Student: The target is a bacterial DUF4442 domain-containing protein: MTINPRKLNAFLMFKLPSAYLTGVRTKYLDNDKCIVSVKHRWINQNPFKSLFWAVQGMAAELTTGALIIKKIKATNKDIAMLLVKNDASYSKKATGRITFECSEGKLIDKVIEKTIESKEGQTITLNVIGKNSDNIEVSKFSFTWSMKVRV

The starting design is an 84-residue minibinder: GDEYDDMSLDELFALGGVTWDQVFDFFNTGKSKNPILIRFVLRATKEMLVRLRAQLARDPGDEELQQAIRIVEAFKRAAERNLQ

Where do they meet?

Tutor: The site centers on the target's helical residues Ala10, Phe11, Met13, Phe14, Pro17, Tyr20 and Leu21, and includes its basic Lys7, Lys39, Arg41, Lys73 and Arg97. The binder faces it with helices 2, 3 and 4. All the complexes here are models, and every binding outcome is a prediction drawn from them, with nothing measured. Each round is compared with the baseline, the best design so far.

Student: Is F24K/N28T bad news for binding?

Tutor: Yes, predicted binding suffers badly. In helix 2, the binder's Phe24 rests against target Met1 and Lys7, while its Asn28 only grazes that lysine. The variant has no reliable placement, but trading a nonpolar ring for a positive charge beside a lysine plausibly hurts.

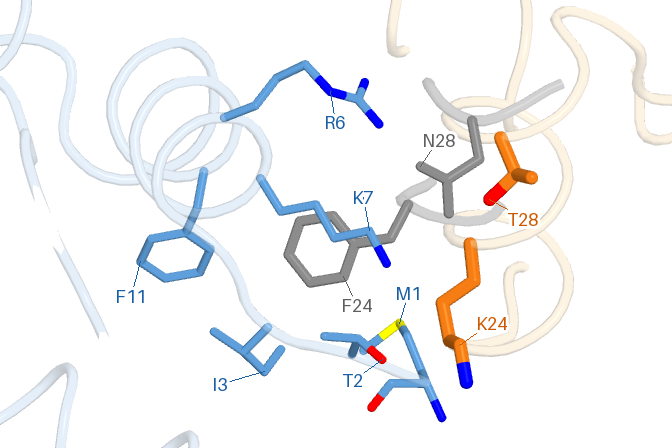
F24K/N28T is overlaid on the earlier pose near target Met1, Lys7 and Phe11, with old side chains gray, new ones orange and target residues blue. Each close-up shows one of several predicted models, with close polar atoms joined by dashes; the description keeps to bonds found in a majority of the models.

Student: Is V18F/M48H likely to gain or lose affinity?

Tutor: Likely neither; predicted affinity holds, and the baseline stays. Binder loop position 18 makes no lasting contact either way. In helix 3, His48 keeps methionine's contacts with target Met13, Pro17, Tyr20 and Leu21, and adds a hydrogen bond to the Met13 backbone. That bond may offset the cost of burying a more polar group.

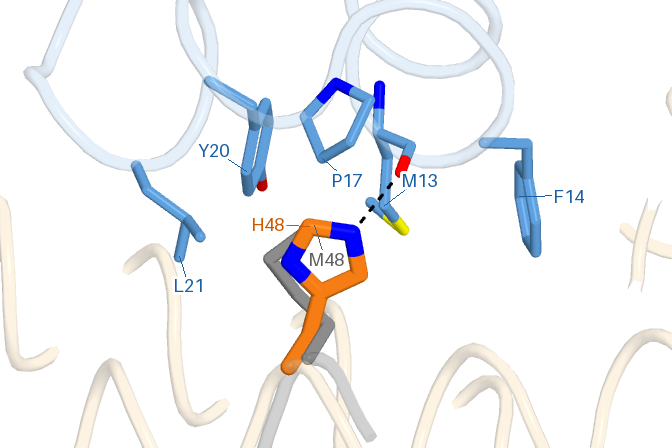
M48H is shown among target Met13, Pro17, Tyr20 and Leu21.

Student: How does D21W/F24Y change binding?

Tutor: It erodes predicted binding. The binder's Asp21 touches target Met1 and forms a salt bridge with target Lys73, which tryptophan cannot do. Tyrosine also adds a hydroxyl to the binder's ring at 24. Either could matter, and the variant's pose is too uncertain to say more.

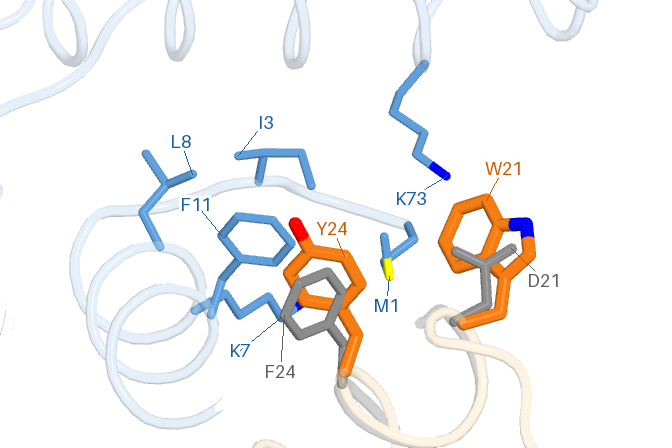
D21W/F24Y is overlaid on the earlier pose near target Met1, Lys7 and Lys73.

Student: Does F27I/I71D spell trouble?

Tutor: No, good news: predicted binding rises sharply, and this becomes the baseline. In binder helix 2, Ile27 meets target Ala10 and Phe14, as phenylalanine does. In helix 4, position 71 goes from brushing target Met13 to brushing target Tyr20. The smaller, branched isoleucine may fit more comfortably, but these contacts don't explain so large a gain or show which substitution supplies it.

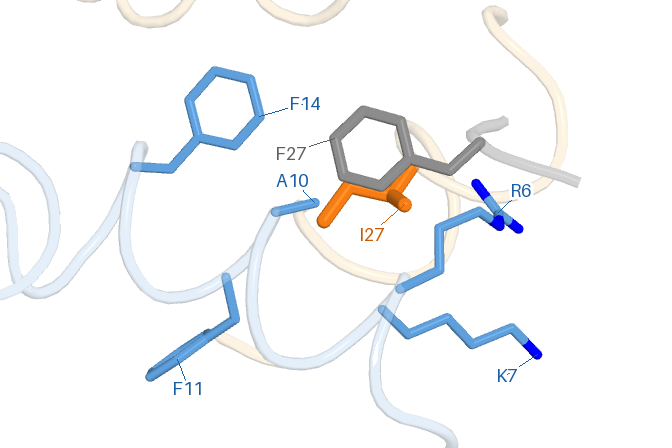
F27I is shown beside target Ala10, Phe11 and Phe14.

Student: Should I27Y/Q55I gain or lose affinity?

Tutor: It is predicted to lose a great deal. The binder's Tyr27 keeps target Ala10 and picks up Arg6, including a backbone hydrogen bond, but leaves Phe14. In helix 3, Ile55 touches target Leu21 and Ile43 but lacks glutamine's hydrogen bond to the Leu21 backbone. Binder Trp20, Val41 and Phe75 also lose contacts, suggesting a wider disturbance of the fit.

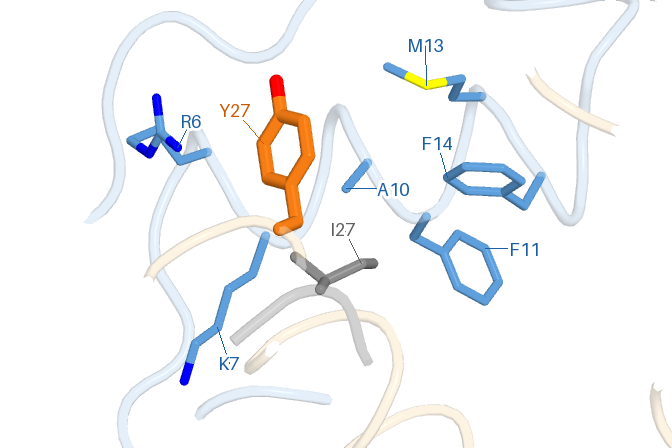
I27Y is shown near target Arg6, Ala10 and Phe14.

Student: Briefly, what does M48F/A68L do?

Tutor: It severely weakens modeled binding. In the baseline, the binder's flexible Met48 and the small Ala68 of helix 4 both lie against target Tyr20. Enlarging both may overcrowd that area, though there is no dependable pose to confirm it.

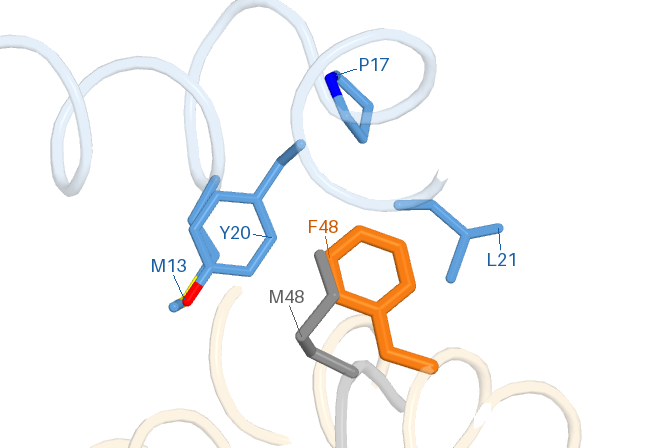
M48F is shown with target Met13, Pro17, Tyr20 and Leu21.

Student: Is W20E/N28D bad news?

Tutor: No, predicted binding rises, and both helix 2 substitutions join the baseline. Like tryptophan, the binder's Glu20 touches target Phe11, and it takes over the salt bridge to target Lys73 from binder Asp21. Asp28 replaces asparagine's hydrogen bond to target Lys7 with salt bridges to target Arg6 and Lys7. Binder Leu9 also gains contact with target Phe14. Acids seem to suit this basic edge, though their separate effects are unknown.

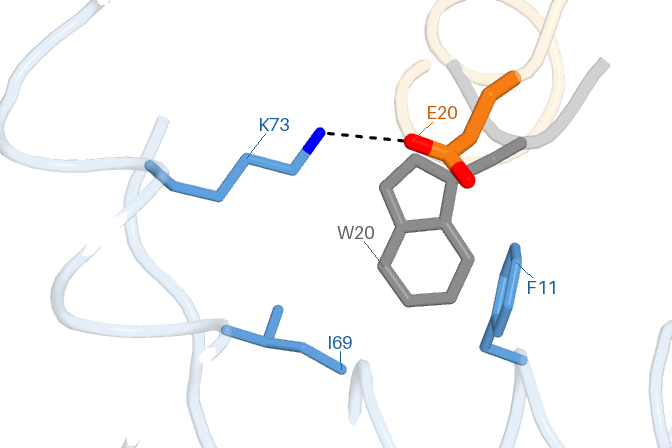
W20E is shown beside target Phe11 and Lys73.

Student: Would F13Q/V72A gain or lose affinity?

Tutor: It is expected to gain, and it becomes the baseline. In binder helix 1, Gln13 only skims target Lys15, where phenylalanine makes fuller contact. In helix 4, Ala72 keeps valine's contact with target Met13 but gives up target Tyr20. Smaller side chains may let the binder settle differently: its Asp21 and Asp59 gain salt bridges to target Lys73 and Lys39, respectively, and its Thr45 reaches target Phe14. Some contacts from binder Leu9, Asp10 and Ile27 disappear in exchange.

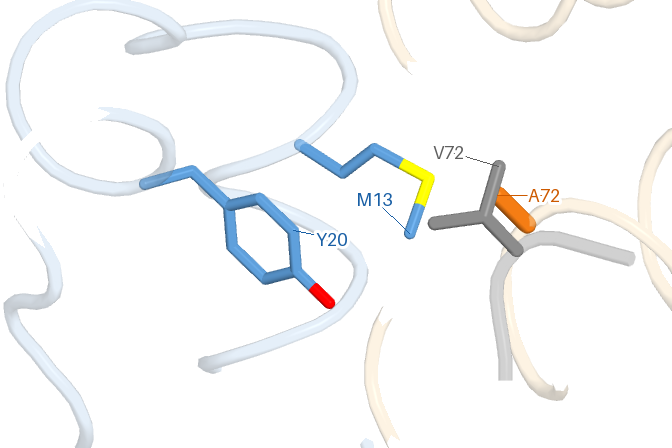
V72A is shown with target Met13 and Tyr20.

Student: How does L15A/R51A change binding?

Tutor: It leaves predicted binding as is, so neither substitution is kept. Position 15 in binder helix 1 has no stable contact before or after. In helix 3, Ala51 still touches target Leu21, suggesting that arginine's length and charge are dispensable there.

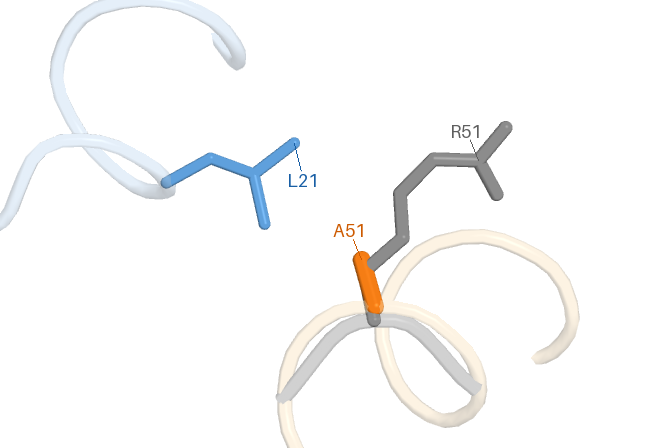
R51A is shown next to target Leu21.

Student: Does Q55N/E64P hurt?

Tutor: Yes, computed binding suffers. The binder's shorter Asn55 retains the hydrogen bond to the target's Leu21 backbone but no longer reaches target Ile43. In helix 4, Glu64 pairs with target Lys27, Arg41 and Arg97, whereas proline merely grazes Arg97. Lost packing, lost charge pairing or proline's constraint on the backbone could each contribute.

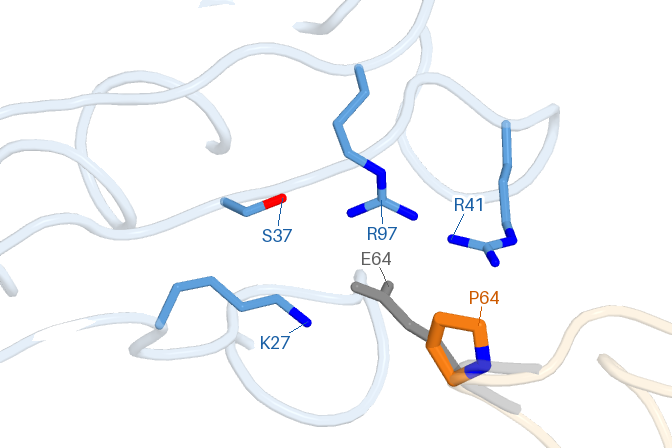
E64P is shown near target Lys27, Arg41 and Arg97.

Student: Is affinity likely to rise or fall with R58H/Q67D?

Tutor: Probably neither; it holds in the model, and the baseline is unchanged. In binder helix 3, His58 gives up arginine's contact with target Trp42, while position 67 in helix 4 has no regular partner in either form. The Trp42 contact appears to count for little.

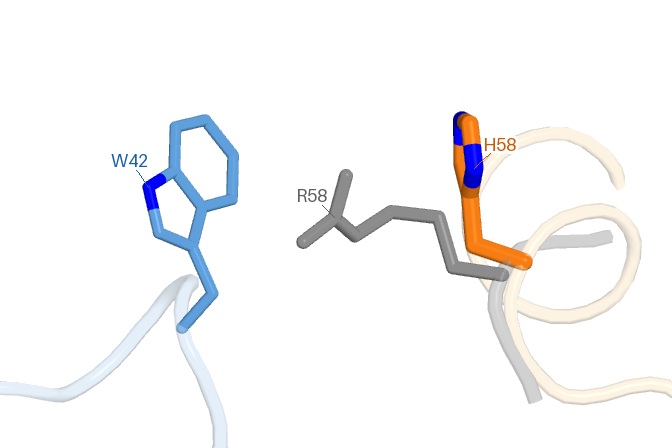
R58H is shown with target Trp42.

Student: In short, what does A44I/D62V do?

Tutor: Predicted binding stays level, and the pair is set aside. In binder helix 3, Ile44 touches target Met13 as well as Phe14, but its neighbors Phe40 and Thr45 lose hold of that ring. In the binder's loop, Val62 trades salt bridges with target Lys39 and Arg41 for packing against Arg41. Binder Asp59 loses its bridge too, while Gln55 gains a hydrogen bond to target Arg41. The gains and losses may cancel.

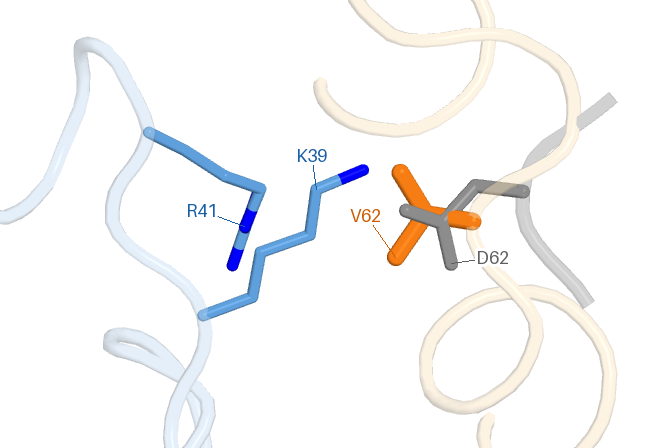
D62V is shown beside target Lys39 and Arg41.

Student: Is V41I/R58H bad news for binding?

Tutor: No, the prediction is neutral, so the baseline stands. Position 41 in binder helix 3 meets target Phe14 as either valine or isoleucine, apparently with room for the extra carbon. Binder His58 again lets go of target Trp42 without evident cost.

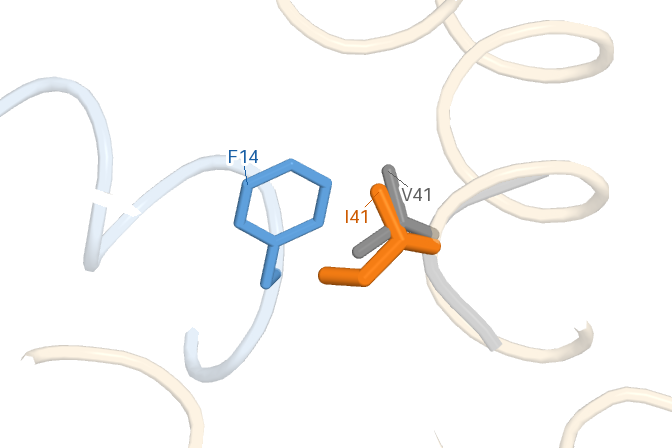
V41I is shown next to target Phe14.

Student: Is D25F/I27N likely to gain or lose affinity?

Tutor: A large loss is predicted. Position 25 in binder helix 2 only brushes target Met1 either way. The binder's Ile27, however, nestles among target Lys7, Ala10, Phe11 and Phe14 in this baseline, and asparagine keeps just Ala10 and Phe14. A polar amide on that largely nonpolar patch is the likelier cause, although the substitutions aren't separated.

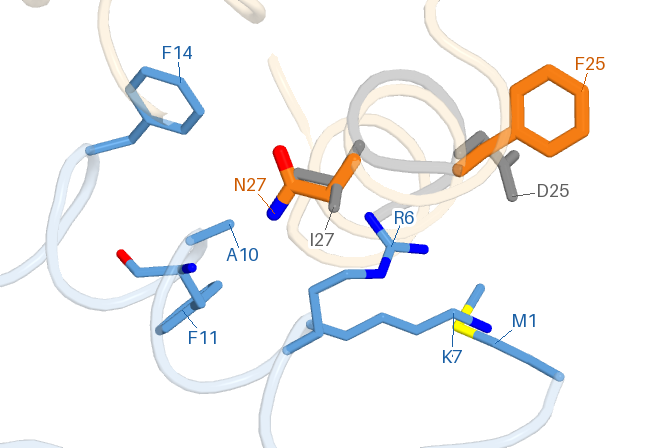
D25F/I27N is shown with target Met1, Lys7, Ala10, Phe11 and Phe14.

Student: How does F40H/F75I affect binding?

Tutor: It greatly erodes modeled binding. In binder helix 3, Phe40 leans on target Phe14, which the more polar histidine hardly reaches. In helix 4, Phe75 spans target Ala10, Met13 and Phe14, and isoleucine misses Ala10. Binder Asp59 also loses its salt bridge. Together, the substitutions probably leave the target's hydrophobic center less well covered.

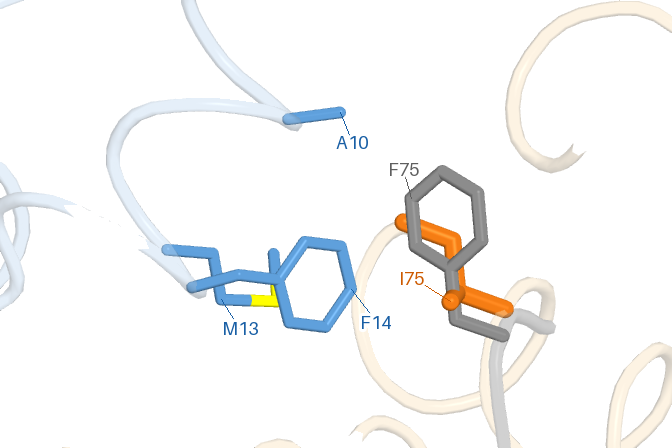
F75I is shown near target Ala10, Met13 and Phe14.

Student: Is F24L/E64Q a setback?

Tutor: No, predicted binding is about the same, and the baseline stays. The binder's Leu24 loses target Ile3 but keeps Met1, Lys7 and Phe11, so an aliphatic side chain seems able to replace the ring. Binder Gln64 lies against target Arg25 in place of glutamate's salt bridges, and the binder's loop loses its bridges to target Lys39. This suggests that lost charge alone doesn't explain the Q55N/E64P result.

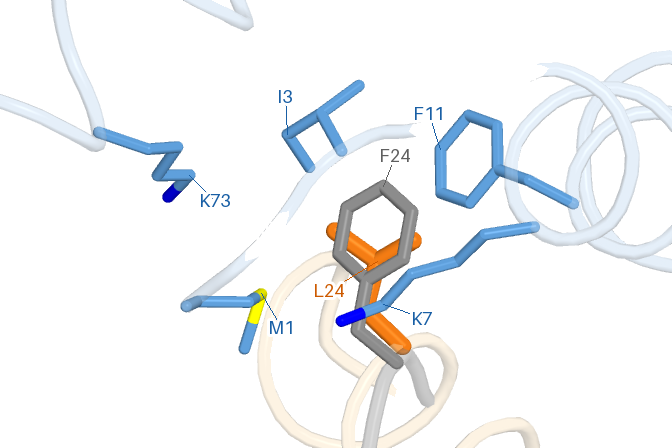
F24L is shown among target Met1, Ile3, Lys7 and Phe11.

Student: Would V41I/M48R gain or lose affinity?

Tutor: It is expected to lose affinity. Binder Ile41 still touches target Phe14. The binder's Arg48 hydrogen-bonds to the target's Met13 backbone and keeps Pro17 and Leu21, but loses methionine's packing against Met13 and Tyr20. Binder Asp59's salt bridge goes as well. Since V41I is tolerated alongside R58H, a charged arginine in nonpolar surroundings is the stronger suspect.

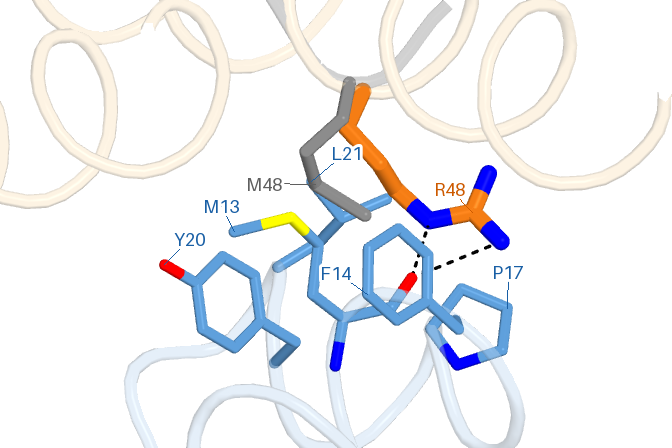
M48R is shown among target Met13, Pro17, Tyr20 and Leu21.

Student: Which design comes out best overall?

Tutor: The one carrying F13Q/W20E/F27I/N28D/I71D/V72A, which is predicted to bind far better than the start and has a confidently modeled interface. Its sequence is: GDEYDDMSLDELQALGGVTEDQVFDFIDTGKSKNPILIRFVLRATKEMLVRLRAQLARDPGDEELQQAIRDAEAFKRAAERNLQ

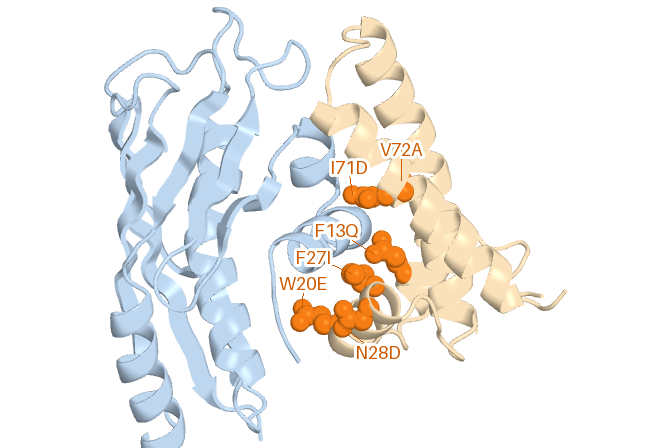
The final complex shows the target in pale blue, the binder in pale orange and the side chains that differ from the start as orange spheres.

Student: So what does this target want from a binder?

Tutor: The predictions favor a close-fitting nonpolar face over target Ala10, Phe11, Met13 and Phe14. On the binder, that means isoleucine at 27, phenylalanine or leucine at 24, and phenylalanines at 40 and 75. Nearby, they favor binder Met48 against target Pro17, Tyr20 and Leu21, with histidine tolerated, alanines at 68 and 72, and Gln55 bonding to the target's Leu21 backbone.

At the basic edge, they favor acids at binder positions 20, 21 and 28; in the final model, Asp21 pairs with target Lys73 and Asp28 with target Lys7. The binder's charges at 51, 58, 62 and 64 look more replaceable.

They disfavor binder variants with lysine at 24, aromatics or asparagine at 27, arginine at 48, or added bulk at both 48 and 68, along with D21W/F24Y, Q55N/E64P and F40H/F75I. Because every round pairs substitutions, each preference at a single position remains an inference.